Design review of a minibinder against 2-iminobutanoate/2-iminopropanoate deaminase

The binder covers the exposed side of one helix of the deaminase, the loop that follows it and a few neighbouring residues. This surface mixes small alanine and glycine residues with charged and polar side chains. The binder, 68 residues long, meets it mainly through its second and third helices. All structures and binding outcomes here are computed predictions, not measurements.

Target sequence: MTQRRVILSGSTFEEQIGYARAVVDGDRVYVSGTTGFDYTAMTISDDVVEQAEQCLRNIEAALAEAGCTFDDVVRVRYLLPDRADFEPCWPVLRRRFGTVRPAATMLECGLADPRMKIEIEVDARRTAG

Starting binder: SREEQERRFREAIEQLAQVPGFSKDTARALIRRFAQAQSAEERERVINIARRLAASYGVDLDEYLAEQ

Co-folded model of the target and the binder:
């Protein structure tokens, strides 16, 4: 059985630092911390709620590439430079996680780019296969 | 045929990608995985992923597949 596969997005940071967009290891999927940058438009919103929406769209694509959906997520971490920005995001987060209800952590911490107001990290477990 | 199955799936996913909020990156990932599948079982797993994802946007994927 194939045990480990990496998913790459072609980012220069992936090569320079040595990380992947996601790792599939058996039935486990680990998606790297994901920000709200829209790589199609090459933009990022000033609004943390819009950034959270974009984070989740970016994560959705990574999960789909790994063969799973948000229903497979077992762990989520939220990283925000300003903890006051967390609660405004709750409706967006509940829409995606409200049924699956992964184990969750929120941290107040700096992010790599000062425009980033939220970063989201998920782990998933593939149920079929 | 295998080619017809790929066309049908691709067109259904392209239709799903027209739903507000649905990501083009996600659509491309689904189409790629379907094309790369090595067995009927693998293709069915991709379809099931697409069904679950479509349902989260209020869409019945099987209706789109039937239209193709």

Each trial mutates the parent, meaning the best binder so far, and is compared with it.

1. After R32K, the predicted affinity for the target is about the same. In the binder's second helix, R32 lies against target E65 and forms a salt bridge with it. Lysine keeps the bridge but loses the packing, and binder A29 loses contact with target A64. Either positive side chain appears adequate, and the parent keeps R32.

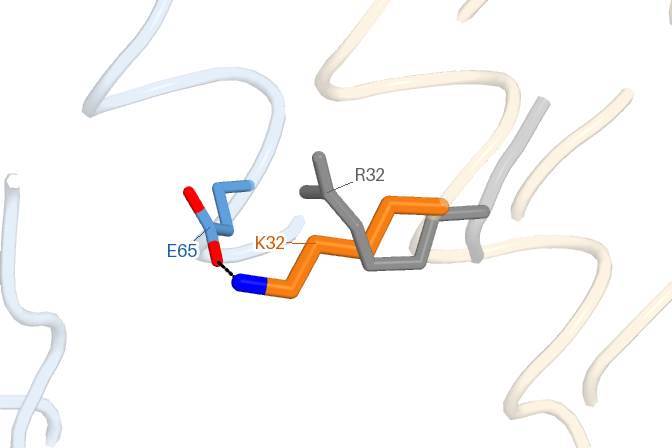
R32K beside target E65, with the old side chain gray, the new one orange and target residues blue, as in every close-up. In every panel, a dashed line is a polar contact in that particular model; only those that persist from model to model count as bonds in the text.

2. With R33K, the modelled association with the target seems to hold. Binder R33, also in the second helix, rests on target E65 near the like charges of target R5 and R126. Lysine stays near R5 but not R126, keeps the E65 contact, hydrogen-bonds to that residue's backbone and touches target G67. These changes bring no clear benefit, so R33 stays.

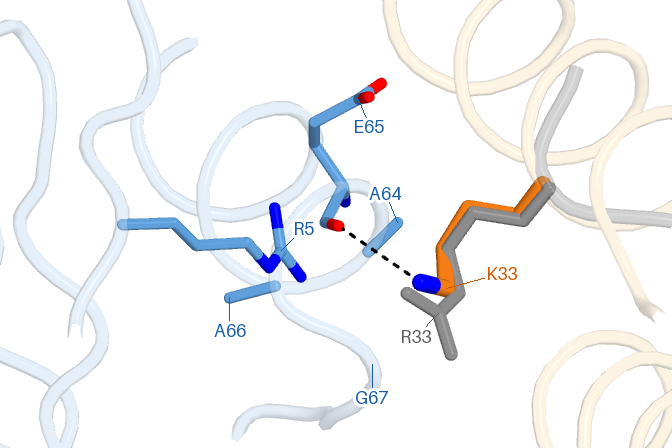
R33K with target R5, A64, E65, A66 and G67.

3. Of the parent and the I49T variant, the better predicted binder is the variant. In the binder's third helix, I49 sits against target loop residues G67 and T69. Threonine gives up T69 but stays on G67 and hydrogen-bonds to its backbone, suggesting that a small polar side chain suits this exposed loop. Binder R33 also gains a bond to the target A64 backbone, while binder A29 loses contact with A64, and binder R45 replaces R33 near target R126. I49T is carried forward.

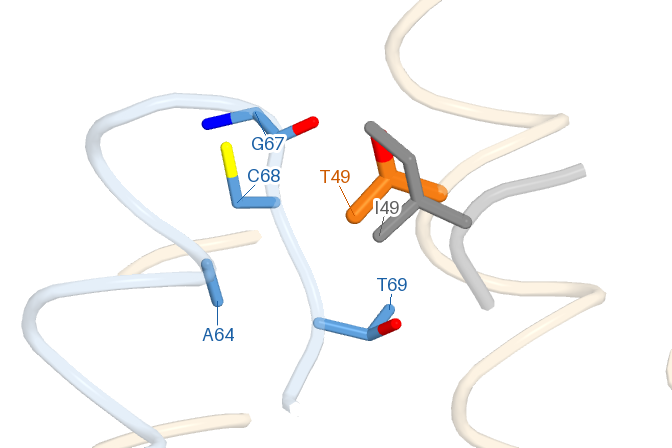
I49T with target A64, G67, C68 and T69.

4. If the parent takes S23Q and T26L, it is expected to bind about as strongly. Binder S23, in a loop, leans on target R57; glutamine adds hydrogen bonds to the R57 backbone and to target E60. In the second helix, L26 still touches E60 but loses threonine's bonds to it and to the target A61 backbone. Elsewhere, binder D25 bonds to target T40 and binder T49 reaches target A64, while binder A29 leaves target E65. Gains and losses may cancel, and neither mutation is kept.

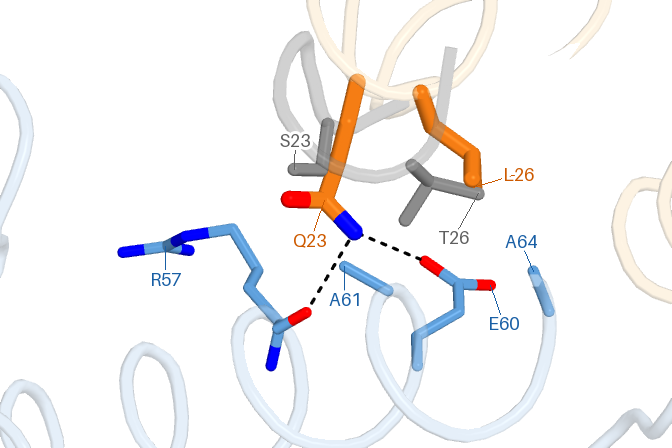
S23Q and T26L with target R57, E60, A61 and A64.

5. After A29Y, the predicted affinity is far lower. Binder A29 faces target E65 from the second helix, whereas the tyrosine variant cannot be placed reliably on the target. A large aromatic ring probably does not fit where the helices approach so closely. The parent keeps alanine.

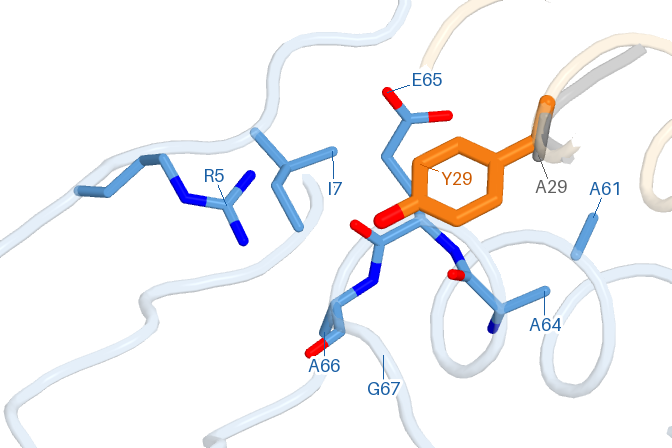
A29Y laid onto the parent's pose, with target residues including A61, A64 and E65.

6. With L30R, the modelled association seems to deteriorate sharply. L30, in the binder's second helix, makes a nonpolar contact with target A64, and the variant yields no dependable complex. The likely cost is burying a charge against a methyl group that cannot compensate for it. Leucine stays.

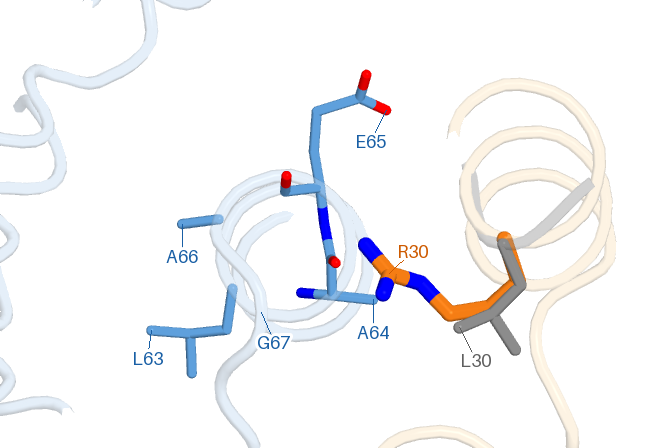
L30R overlaid on the parent's pose, with target L63 through G67.

7. Between the parent, which now carries T49, and its R33K variant, the prediction favors the parent. Here binder R33 lies on target E65 and hydrogen-bonds to the backbones of target A64 and E65; with lysine, the binding position is uncertain. The same mutation is neutral in trial 2, so the A64 bond acquired since then may be hard for lysine to replace. R33 is retained.

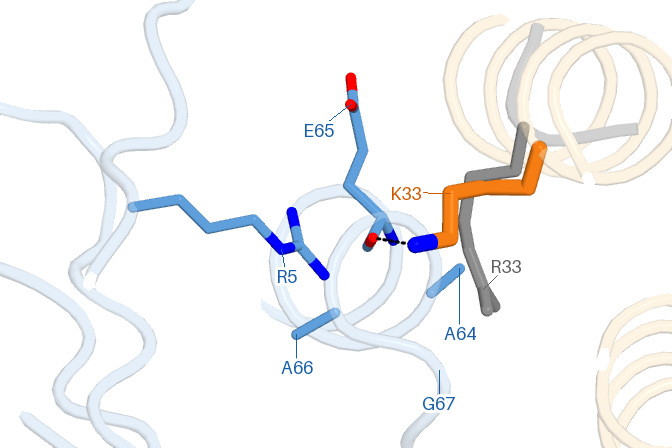
R33K in the T49 parent, with target R5 and A64 through G67.

8. If the parent takes L53G, it is expected to bind far less strongly. From the third helix, binder L53 spans target E60 and T69, and without it no convincing arrangement emerges. Glycine removes the side chain and tends to destabilize helices, and either effect could explain the loss. L53 stays.

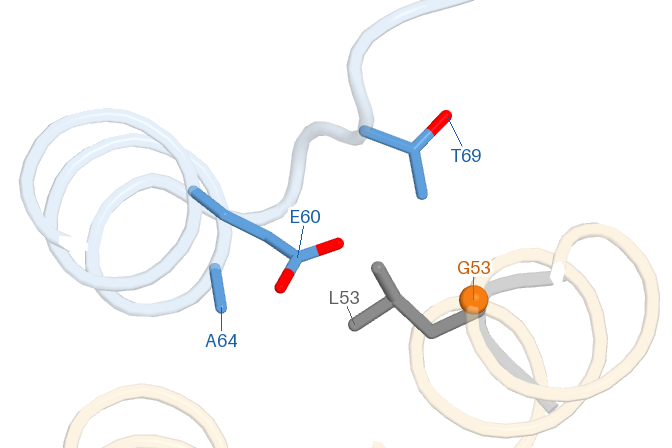
L53G with target E60, A64 and T69.

9. After D25V, the computed affinity is much lower. Binder D25, early in the second helix, only grazes target T40, N58 and A61, yet the valine variant has no well-defined placement. Such light contacts do not explain the drop, though valine's branching next to the backbone may suit this helical site poorly. The mutation is dropped.

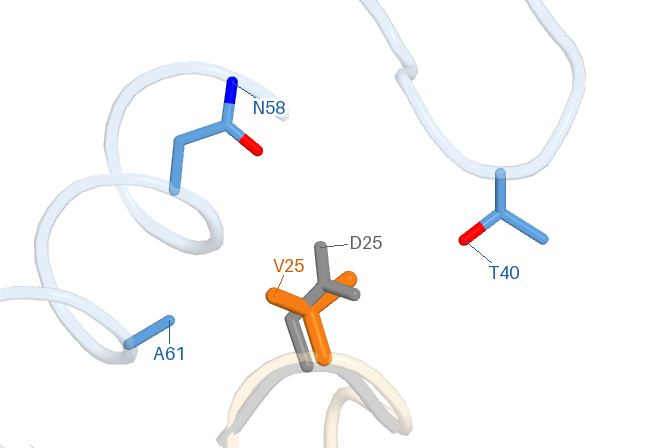
D25V with target T40, N58 and A61.

10. With A29V and R33I, the modelled association seems to improve. Binder V29 touches target A64 as well as E65, where alanine reaches only E65. Binder I33 stays against E65 without arginine's backbone bonds, and binder D25 gains a hydrogen bond to target T40. Closer nonpolar packing may outweigh the lost bonds, but neither mutation can be credited alone. Both are carried forward.

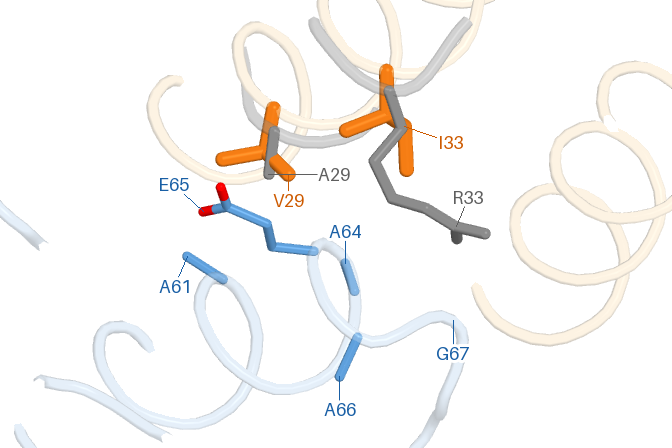
A29V and R33I with target A61 and A64 through G67.

11. Of the parent and the A40E variant, neither is clearly the better predicted binder. Position 40, in the binder's third helix, makes no lasting contact with the target as alanine or glutamate, which is presumably why the added charge matters little. A40 stays.

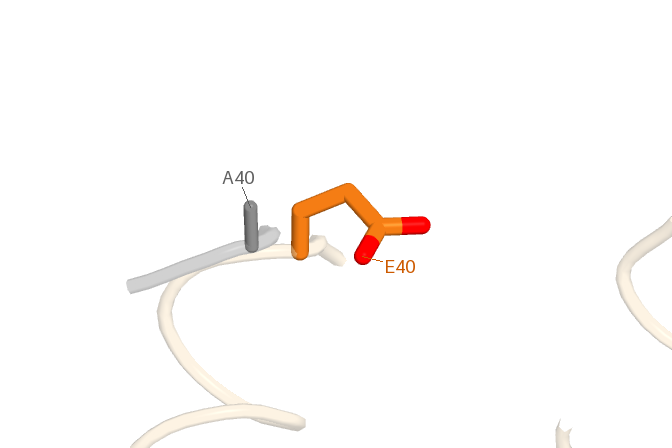
A40E, with no target residue close enough to be drawn.

12. If the parent takes R52L and Y57F, it is expected to bind far more weakly. Both lie in the third helix. Binder R52 rests on and hydrogen-bonds to target T69 and forms a salt bridge with target D72, while binder Y57 touches and hydrogen-bonds to target E60. The variant finds no reliable position, plausibly because neither replacement can make those polar interactions. Their separate costs are unknown, and both mutations are dropped.

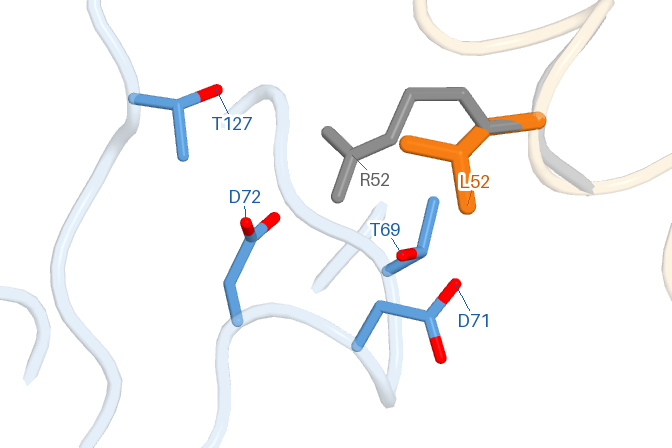
R52L, with the variant laid onto the parent's pose, beside target T69, D71, D72 and T127.

13. After Y57H, the predicted affinity is essentially unchanged. Histidine loses tyrosine's hydrogen bond and packing with target E60, and only brushes target E60 and R96. That bond therefore looks dispensable, which points to R52L as the larger problem in trial 12 without proving it. The parent keeps Y57.

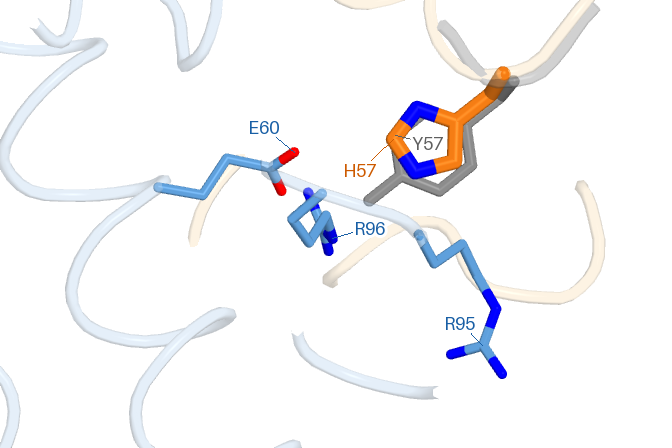
Y57H with target E60, R95 and R96.

14. With T26R, the modelled association seems to weaken greatly. In this parent, binder T26 makes only glancing contact with target R57, E60, A61 and A64, and the arginine variant gives no trustworthy complex. Leucine is tolerated here alongside S23Q, so arginine's length, or its charge near target R57, may be the obstacle. T26 stays.

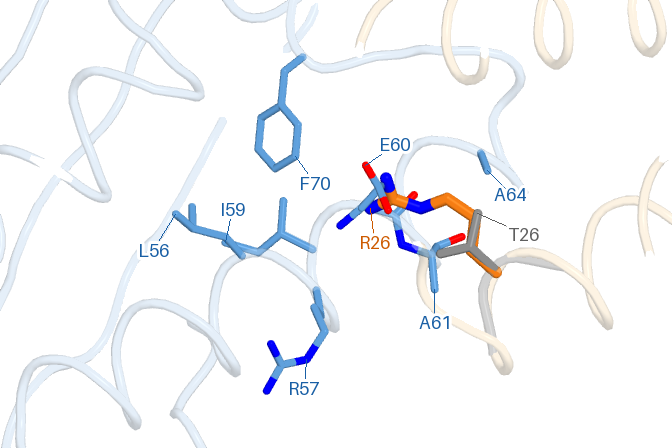
T26R overlaid on the parent's pose, with target residues including R57, E60, A61 and A64.

15. Of the parent and the D25L variant, the better predicted binder is the variant, by a wide margin. The hydrogen bond from binder D25 to target T40 gives way to leucine packing against target N58 and A61. Since valine fares badly here in an earlier parent, hydrophobicity alone is an unlikely explanation; leucine's longer reach and greater ease in a helix probably matter. D25L is carried forward.

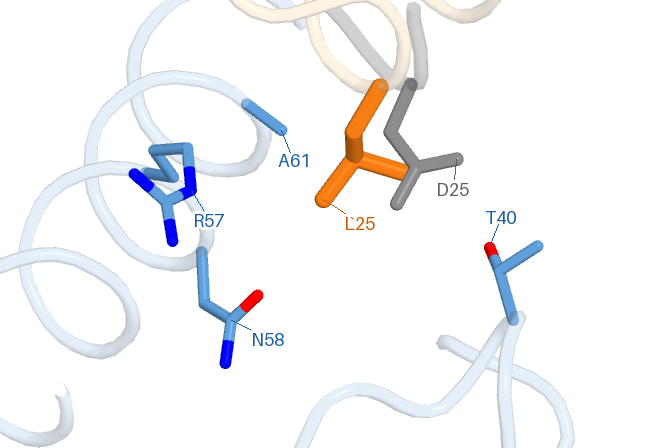
D25L with target T40, R57, N58 and A61.

16. If the parent takes I33K, it is expected to bind much less strongly. Binder I33 lies against target E65, and the lysine variant cannot be positioned with confidence, despite the opposite charge on offer. Because lysine is tolerated in the starting design, this parent may depend more on compact nonpolar packing at that site. I33 stays.

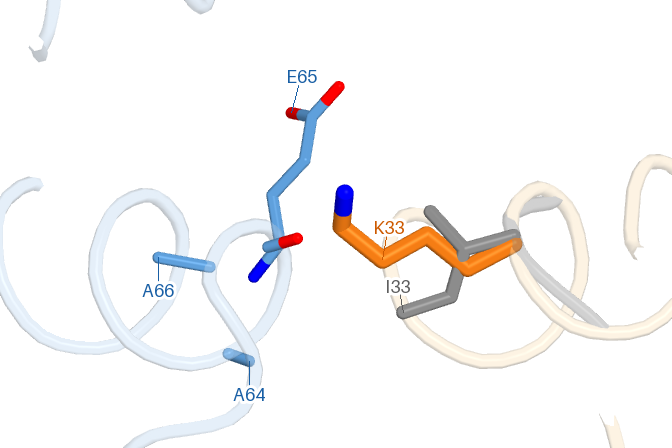
I33K laid onto the parent's pose, with target A64, E65 and A66.

The best design overall is the trial 15 variant, carrying D25L, A29V, R33I and I49T. It is predicted to bind far better than the start, and its interface is modelled with confidence.

Final binder: SREEQERRFREAIEQLAQVPGFSKLTARVLIRIFAQAQSAEERERVINTARRLAASYGVDLDEYLAEQ

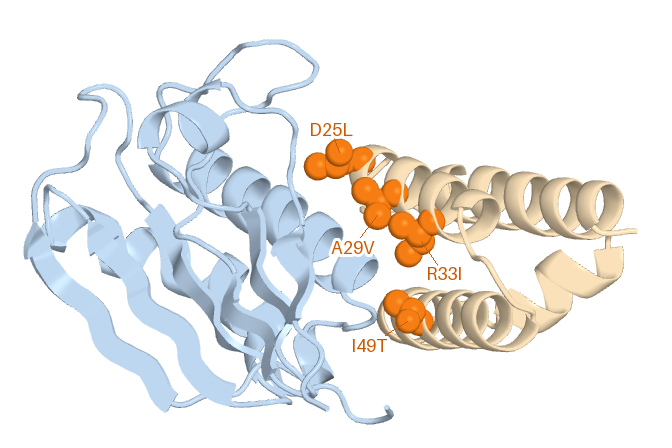
The whole final complex, with the target pale blue, the binder pale orange and the side chains that differ from the start as orange spheres.

Against this target, the predictions favor medium-sized nonpolar side chains along the binder's second helix: L25 on target N58 and A61, V29 on target A64 and E65, and I33 on E65, the last two supported only as a pair. They also favor keeping leucine at binder position 30. Polar contacts border this strip, with binder T26 bonding to target E60, binder R28 to target T40, and arginine or lysine at position 32 pairing with target E65.

On the third helix, they favor a small hydrogen-bonding residue at position 49 for the target G67 backbone, leucine at 53 across target E60 and T69, and probably arginine at 52 for target T69 and D72. Binder position 40 tolerates glutamate, and 57 tolerates histidine. The predictions argue against valine at 25, arginine at 26 or 30, a large ring at 29, lysine at 33 once T49 is present, glycine at 53, and removing the polar groups of 52 and 57 together.